# Nanobody design against Hpf

The target was the ribosome hibernation promoting factor Hpf from Oleiagrimonas sp.

Target sequence: MQLNVTGHHIEVTESLRDYINSKFERLERHFDKVTSVNVILNVEKHDQKAEATLNLKGNKIFAEAINGDMYASIDALIDKLDRQICKHKEKITDHHRSEGGLKKQEQIEDQI

Starting nanobody, numbered sequentially along the chain: EVQLVESGGGLVQAGGSLRLSCVASGIDISDDFLAWYRQPPGNERDWVATIYLRKTWYADSVKGRFTVSRDNAKNTLYLQMNSLEPEDTATYYCWDWDNKIWGQGTLVTVSS

A model of the two together, with the target as the first chain:
Amino acid sequence: MQLNVTGHHIEVTESLRDYINSKFERLERHFDKVTSVNVILNVEKHDQKAEATLNLKGNKIFAEAINGDMYASIDALIDKLDRQICKHKEKITDHHRSEGGLKKQEQIEDQI
Amino acid sequence: EVQLVESGGGLVQAGGSLRLSCVASGIDISDDFLAWYRQPPGNERDWVATIYLRKTWYADSVKGRFTVSRDNAKNTLYLQMNSLEPEDTATYYCWDWDNKIWGQGTLVTVSS
């Protein structure tokens, strides 16, 4: 997974970058089809905004969150992305069910 | 059946110390993102600290005073709070990001 972090009006410290890297690595373990992530952090007045675009095979997922603390914004962002990844995974699963049913779905997972 | 239970809160004078515990049941938390949040009276829930594997992150307001740790054998998350200030008064919650579970909270009151 390729991860890029950009800051606007905020220094992306080593601690903050490491937090983001660790959270997205954990997200990738939940859904291994994520190929790249572009994270943008923005500070404007009192808003700590975190947004991300995830590239999945054949799809993009976008989310954003605003809080008073950037770490809290990143947590909220990741929660939204996780929900969208789960929804995308269900859509892919429904496609496979249409073609081959439930058994095909289970056999894809059993190799692991 | 799956739950997080915080304990260790109470009344303490400024400059004092407390250790909070969060015991997990029905899940293994050893490979999870675990966090402490706090909700001051009449305010929103604020992020305090996160631990993942051997990495830790802290809010600026608590850095150097609070230490998050975990005992995997006891399936327990800890927050050691030193040099407590009246502004640390809040209900403290543990959060398992991976399983999306909050504890019920433990009240910490710091008197001047």
């Amino acid at each position: 997974m390729q991860l890029n972090v950009t800051g606007h009006h905020i220094e992306v410290t080593e601690s903050l970058r490491d937090y983001i890297n660790s959270k997205f690595e954990r997200l990738e373990r939940h859904f291994d089809k994520v190929t790249s992530v572009n994270v943008i952090l923005n500070v404007e007045k009192h808003d700590q905004k975190a947004e991300a675009t995830l590239n999945l095979k054949g799809n993009k997922i976008f989310a954003e969150a605003i809080n008073g603390d950037m770490y809290a914004s990143i947590d909220a962002l990741i929660d939204k992305l996780d929900r969208q990844i789960c929804k995308h995974k269900e859509k892919i699963t429904d496609h496979h069910r249409s073609e081959g049913g439930l058994k095909k779905q289970e056999q894809i997972e059993d190799q692991i | 059946e799956v739950q997080l239970v915080e304990s260790g809160g109470g009344l303490v004078q400024a400059g004092g110390s407390l250790r909070l515990s969060c015991v997990a049941s029905g899940i293994d938390i050893s490979d999870d993102f675990l966090a402490w949040y706090r909700q001051p009276p009449g305010n929103e829930r604020d992020w305090v600290a996160t631990i993942y594997l051997r990495k830790t992150w802290y809010a600026d307001s608590v850095k150097g005073r609070f230490t998050v740790s975990r005992d995997n054998a006891k399936n327990t998350l800890y927050l050691q709070m030193n040099s407590l200030e009246p502004e640390d008064t809040a209900t403290y919650y543990c959060w398992d990001w991976d399983n999306k579970i909050w504890g019920q909270g433990t009240l910490v009151t710091v008197s001047s």

The structures and binding effects below came from a prediction model and were never measured, so they are plausible estimates at best.

## 1. Y52D and D98W

The first mutant combined Y52D in CDR2 with D98W in CDR3, and predicted affinity fell steeply. In the parent, here the starting nanobody, Y52 lay against target S22 and R26, while D98 formed a salt bridge with the same arginine. The mutant had no reliable placement on the target. Either the missing ring or the missing charge could have been responsible.

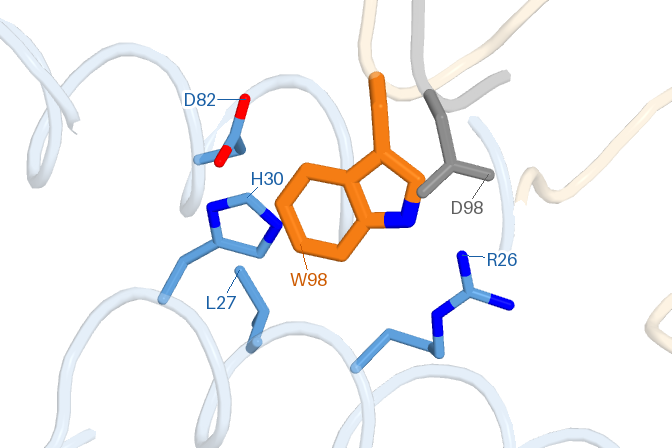
D98W near target R26, L27, H30 and D82, with the old side chain gray, the new one orange and target residues blue. Each close-up shows one of several predicted models, with close polar atoms joined by dashes; the text goes by what most predictions agree on, which may be fewer bonds.

## 2. L53K and D98Y

With L53K in CDR2 and D98Y, the nanobody was predicted to bind more tightly. Y98 gave up the salt bridge but still rested on target R26, reached L27 and H30, and hydrogen-bonded to H30. K53 grazed target E25, whereas L53 had made no lasting contact. Elsewhere, binder Y37 lost its hydrogen bond to target D75, and binder K55 its hold on target D18. The tyrosine's wider coverage may have outweighed these losses, though neither edit was tested alone. This mutant became the parent.

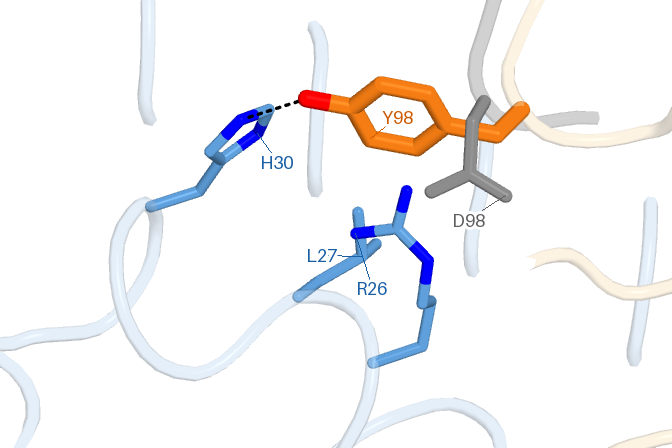
D98Y with target R26, L27 and H30.

## 3. F33Y and W57D

Pairing F33Y in CDR1 with W57D in CDR2 made binding far less likely, by the model. F33 had nestled among target Y19, S22, K23 and R26. W57 had covered target S15, D18, Y19 and Y71 and hydrogen-bonded to the S15 backbone. No convincing complex emerged. An aspartate beside target D18 could be repelled, and the added hydroxyl might also have crowded the snug F33 site.

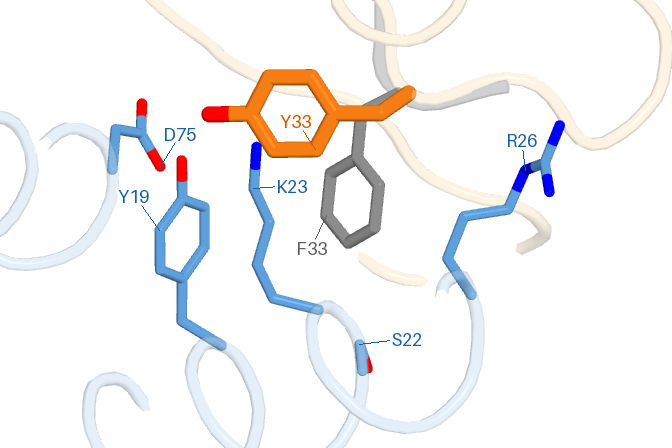
F33Y, overlaid on the parent's pose, with target Y19, S22, K23, R26 and D75.

## 4. F33L and Y98L

The F33L and Y98L mutant underperformed badly in silico, and its position on the target was uncertain. Both original rings had touched target R26. Leucine is hydrophobic, but it has no flat aromatic face to offer an arginine and cannot reproduce the hydrogen bond to target H30. Either loss may have mattered.

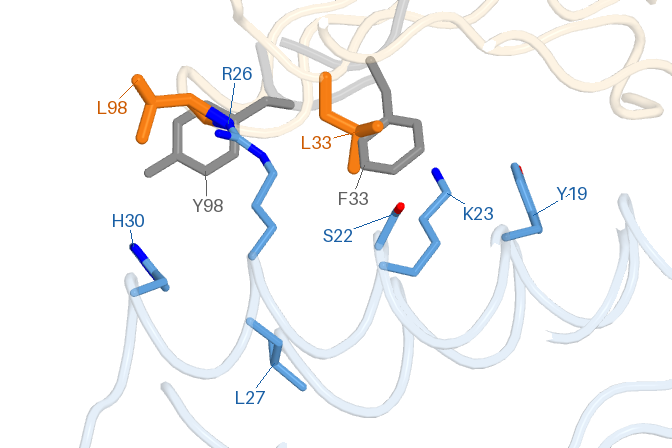
F33L and Y98L amid target Y19, S22, K23, R26, L27 and H30.

## 5. Y98R

Y98R alone lowered predicted affinity. The tyrosine's contacts with target R26, L27 and H30 gave way to a positive charge close to R26, and binder D32 lost its salt bridge to that arginine. Binder K53 also ended up near the like-charged target R29. New links from binder D31 to target R29 and binder Y37 to target D75 apparently did not offset the repulsion and lost packing.

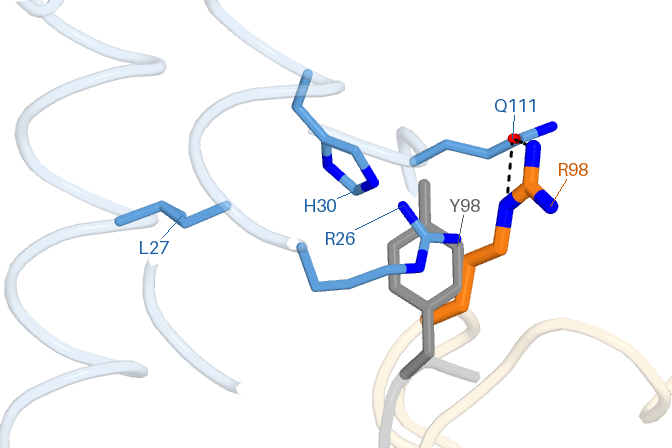
Y98R with target R26, L27, H30 and Q111.

## 6. D31Q

D31Q, in CDR1, outperformed the parent in silico. Binder residue 31 hydrogen-bonded to target R26 through its backbone both before and after, so its own contacts did not explain the gain. Binder Y52 acquired a hydrogen bond to target E25, possibly through a small shift in the loops. Q31 was carried forward.

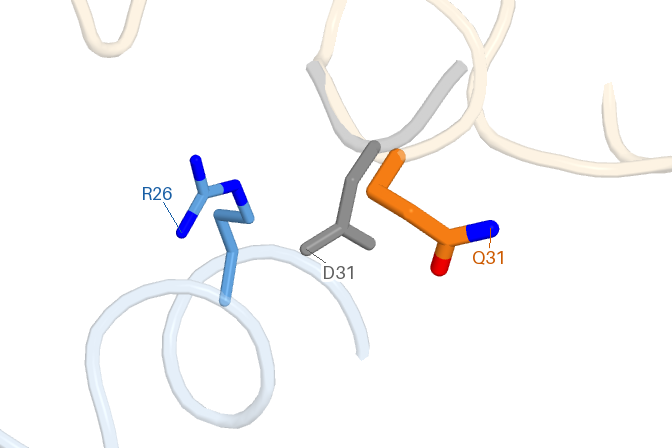
D31Q beside target R26.

## 7. D32L and Y98N

Predicted binding was much weaker with D32L in CDR1 and Y98N. L32 made no stable contact in place of the salt bridge to target R26. N98 only brushed R26, leaving target L27 and H30 uncovered, probably because asparagine is too short. Target E25 also lost its hydrogen bond with binder Y52 and the salt bridge that binder K53 had formed in the parent.

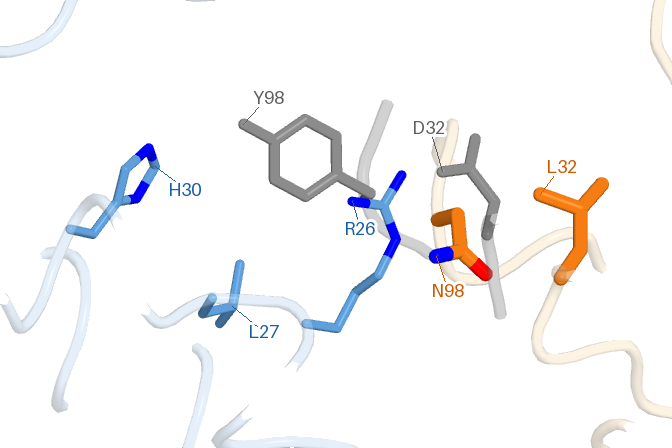
Y98N and D32L with target R26, L27 and H30.

## 8. Q31E and W97D

Q31E together with W97D in CDR3 sent predicted affinity sharply down, leaving no credible pose. W97 had spanned target K23, R26, L27 and I78 and hydrogen-bonded to D79. Aspartate would strip that hydrophobic cover and bring a negative charge near D79. It was the likelier cause, since Q31 had bound only through its backbone.

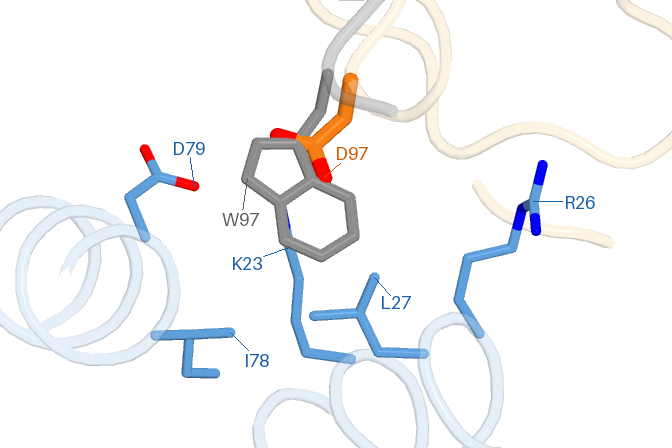
W97D, overlaid on the parent's pose, with target K23, R26, L27, I78 and D79.

## 9. W57Q

By the model, W57Q alone was far less likely to bind. The nanobody no longer settled in a defined position. Glutamine can donate a hydrogen bond, as tryptophan did to the target S15 backbone, but it presumably could not replace the broad ring lying across target D18, Y19 and Y71.

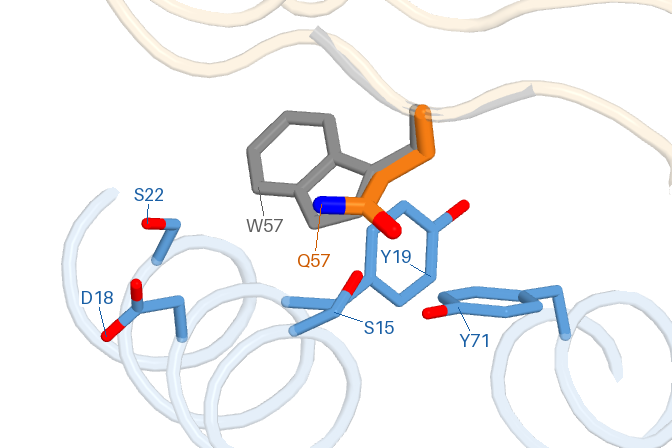
W57Q, overlaid on the parent's pose, with target S15, D18, Y19, S22 and Y71.

## 10. W57Y and Y98D

Combining W57Y with Y98D caused a large drop in predicted affinity. Y57 stayed against target Y19 and Y71 and hydrogen-bonded to D18, but lost S15. D98 restored the original salt bridge to target R26 at the cost of L27 and H30. Binder Y52 and K53 lost their bonds to target E25, and binder W97 left R26, although framework W47 gained contact with target D69. The new polar bonds seemed a poor exchange for the lost packing.

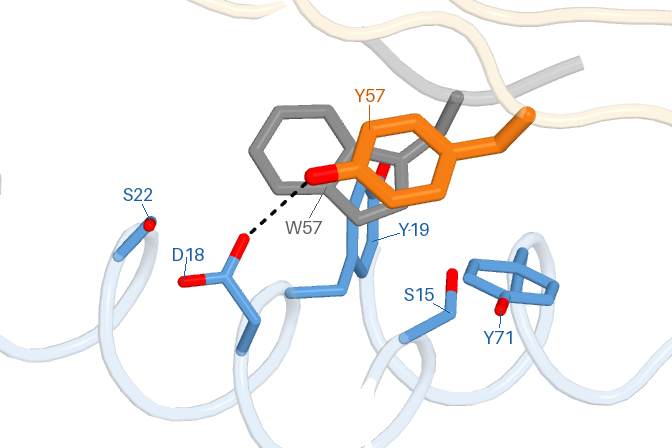
W57Y with target S15, D18, Y19, S22 and Y71.

## 11. F33T and K55R

The mutant carrying F33T and the CDR2 edit K55R was predicted to bind far more weakly, and could not be placed with confidence. K55 had only skimmed target D18 and S22, and arginine preserved its charge. Suspicion therefore fell on the small threonine, which would leave a gap between target Y19 and R26.

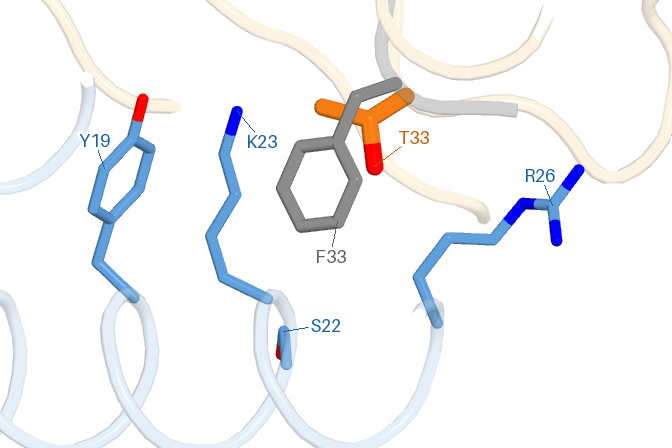
F33T, overlaid on the parent's pose, with target Y19, S22, K23 and R26.

## 12. W57Q and Y98F

W57Q with Y98F fell far short of the parent in silico, again without a dependable pose. Phenylalanine lacks the hydroxyl for a hydrogen bond to target H30. However, W57Q had already done comparable damage alone, so this mutant said little about F98.

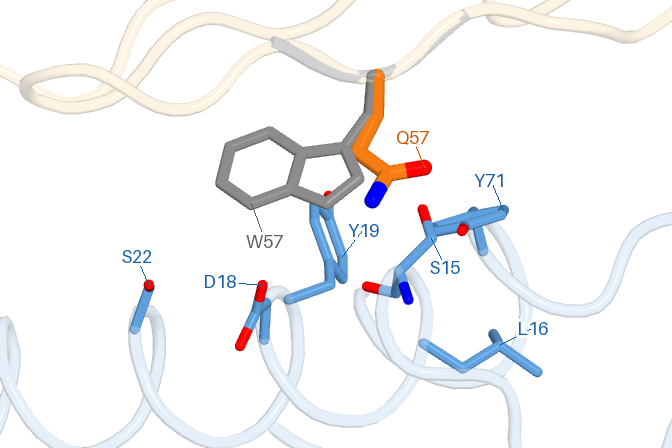
W57Q, overlaid on the parent's pose, with target S15, L16, D18, Y19, S22 and Y71.

## 13. K53R and W57F

K53R and W57F made the nanobody much less likely to bind, by the model. R53 sat near the positive target R29 instead of pairing with E25. F57 kept target D18 and Y19 but lost Y71 and S15, having a smaller ring and no hydrogen-bond donor. Binder Y37 and T50 gained hydrogen bonds to target D75 and Y19, but binder F33, Y52 and Y98 each gave up a contact. Both edits plausibly contributed.

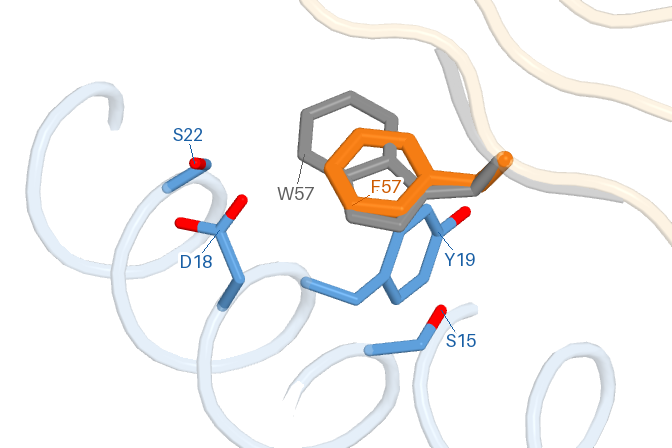
W57F with target S15, D18, Y19 and S22, the parent overlaid on the mutant's pose.

## 14. D32G and T50I

With D32G and the CDR2 edit T50I, predicted affinity rose substantially. G32 made no persistent contact, so the salt bridge to target R26 was dispensable here. I50 leaned on target Y19 as threonine had, and its larger, nonpolar side chain may have suited the ring better. Glycine may also have let CDR1 relax, and the credit could not be divided. Binder W47 gained a hydrogen bond to target D69, while binder Y52 and K55 settled against target E25 and D18, respectively. Both edits passed into the new parent.

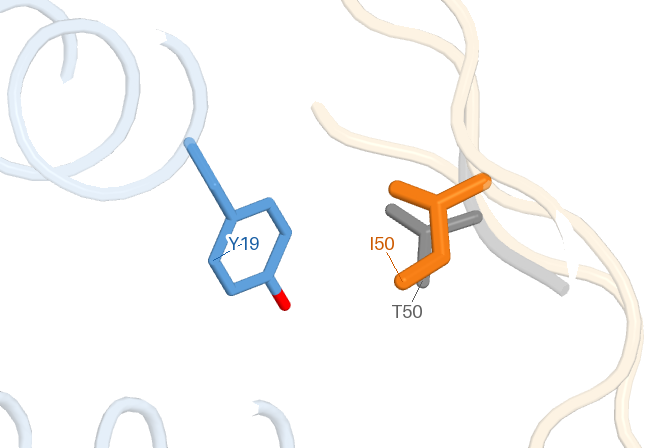
T50I beside target Y19.

## 15. W97R

W97R was predicted to bind much more weakly, and no well-defined complex formed. Arginine might have paired with target D79, but it would also face the positive K23 and R26 and cover L27 and I78 poorly. Alongside mutant 8, this suggested a site that favored a large ring over either charge.

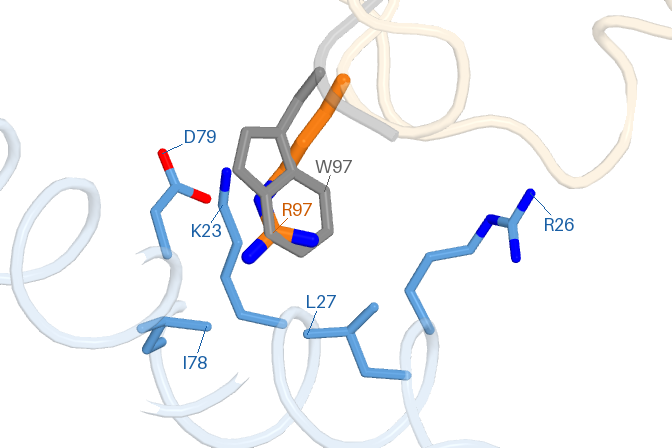
W97R, overlaid on the parent's pose, with target K23, R26, L27, I78 and D79.

## 16. Y98S

Y98S underperformed by a wide margin in silico. Serine hydrogen-bonded to target R26 but reached neither L27 nor H30. Packing was also lost between binder Y52 and target E25, and between binder W97 and target K23. A small polar group evidently could not stand in for the ring.

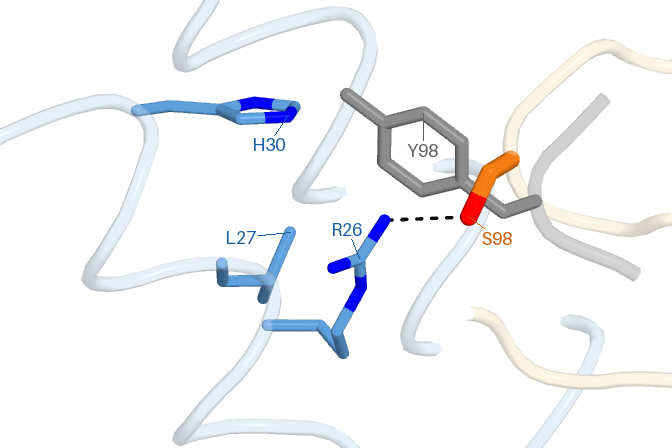
Y98S with target R26, L27 and H30.

## 17. I50V and Y52R

Predicted affinity dropped heavily with I50V and Y52R, and the binding mode became uncertain. Valine shortened the side chain that met target Y19. Arginine replaced a ring that had covered target S22, E25 and R26, and could have been repelled by R26. That was the more drastic edit, though it was not isolated.

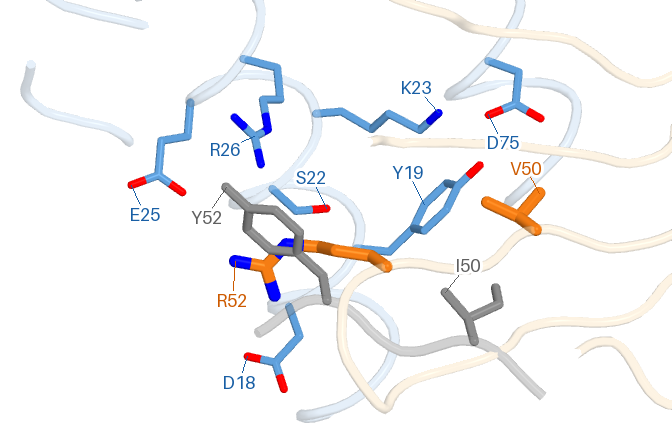
Y52R and I50V with target D18, Y19, S22, K23, E25, R26 and D75.

## 18. Y52D

On its own, Y52D left binding far less likely, by the model, with no trustworthy pose. Aspartate removed the ring and put a negative charge by target E25, the tyrosine's hydrogen-bond partner. This edit may thus have been enough to account for mutant 1.

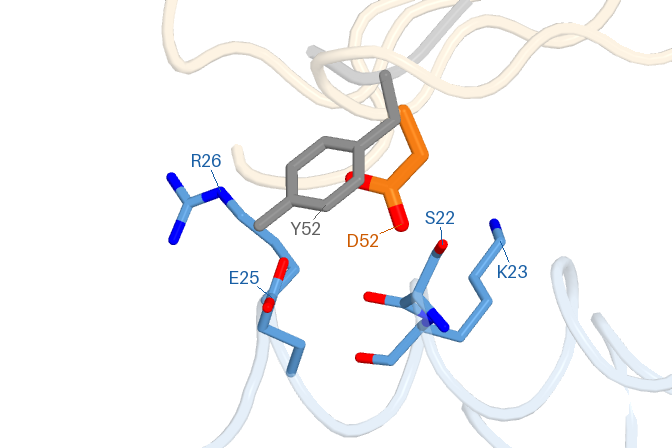
Y52D, overlaid on the parent's pose, with target S22, K23, E25 and R26.

## 19. Y52F

Y52F was predicted to bind far more weakly, and also lacked a reliable placement. Only the hydroxyl was removed, which pointed to the hydrogen bond with target E25. Early parents had docked without that bond, however, so the contacts did not fully explain so large a fall.

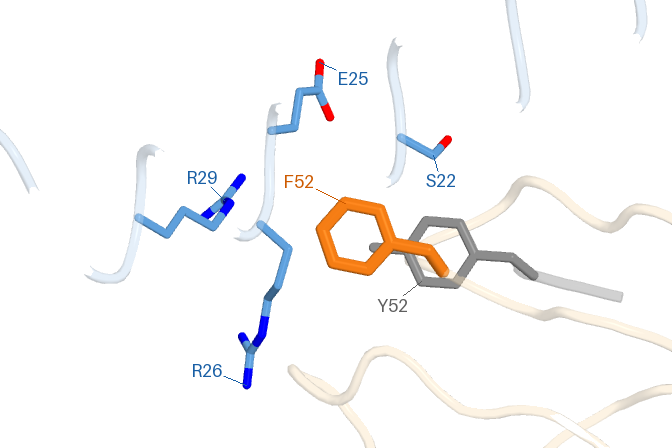
Y52F with target S22, E25, R26 and R29.

## What the predictions favor

Mutant 14 was the best design, carrying D31Q, D32G, T50I, L53K and D98Y. It far outperformed the starting nanobody in silico, with a confidently modelled interface.

Final sequence: EVQLVESGGGLVQAGGSLRLSCVASGIDISQGFLAWYRQPPGNERDWVAIIYKRKTWYADSVKGRFTVSRDNAKNTLYLQMNSLEPEDTATYYCWDWYNKIWGQGTLVTVSS

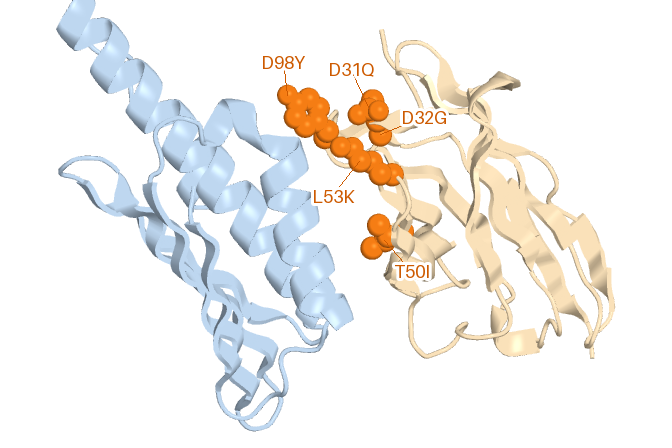
The final complex, with the target pale blue, the binder pale orange and side chains that differ from the start as orange spheres.

The predictions favored aromatic side chains along Hpf's helical face. Binder F33, Y52, W97 and Y98 surrounded target R26, while binder W57 covered target S15 to S22 and Y71. The tryptophans and tyrosines in this set also made hydrogen bonds: Y52 to target E25, W57 to the S15 backbone, W97 to D79 and Y98 to H30. Each was supported by single edits, whereas F33 was only changed in pairs.

Around this core, the best design had a nonpolar I50 against target Y19, framework W47 at target D69 and Y71, and neutral Q31 and G32 in CDR1. Binder lysines 53, 55 and 100 paired with target E25, D18 and D79, respectively.

The edits to avoid, by the model, were those that shrank the core rings, removed their hydrogen-bonding groups, or brought positive charge near target R26 and R29. Around R26, broad aromatic contact appeared to count for more than a salt bridge.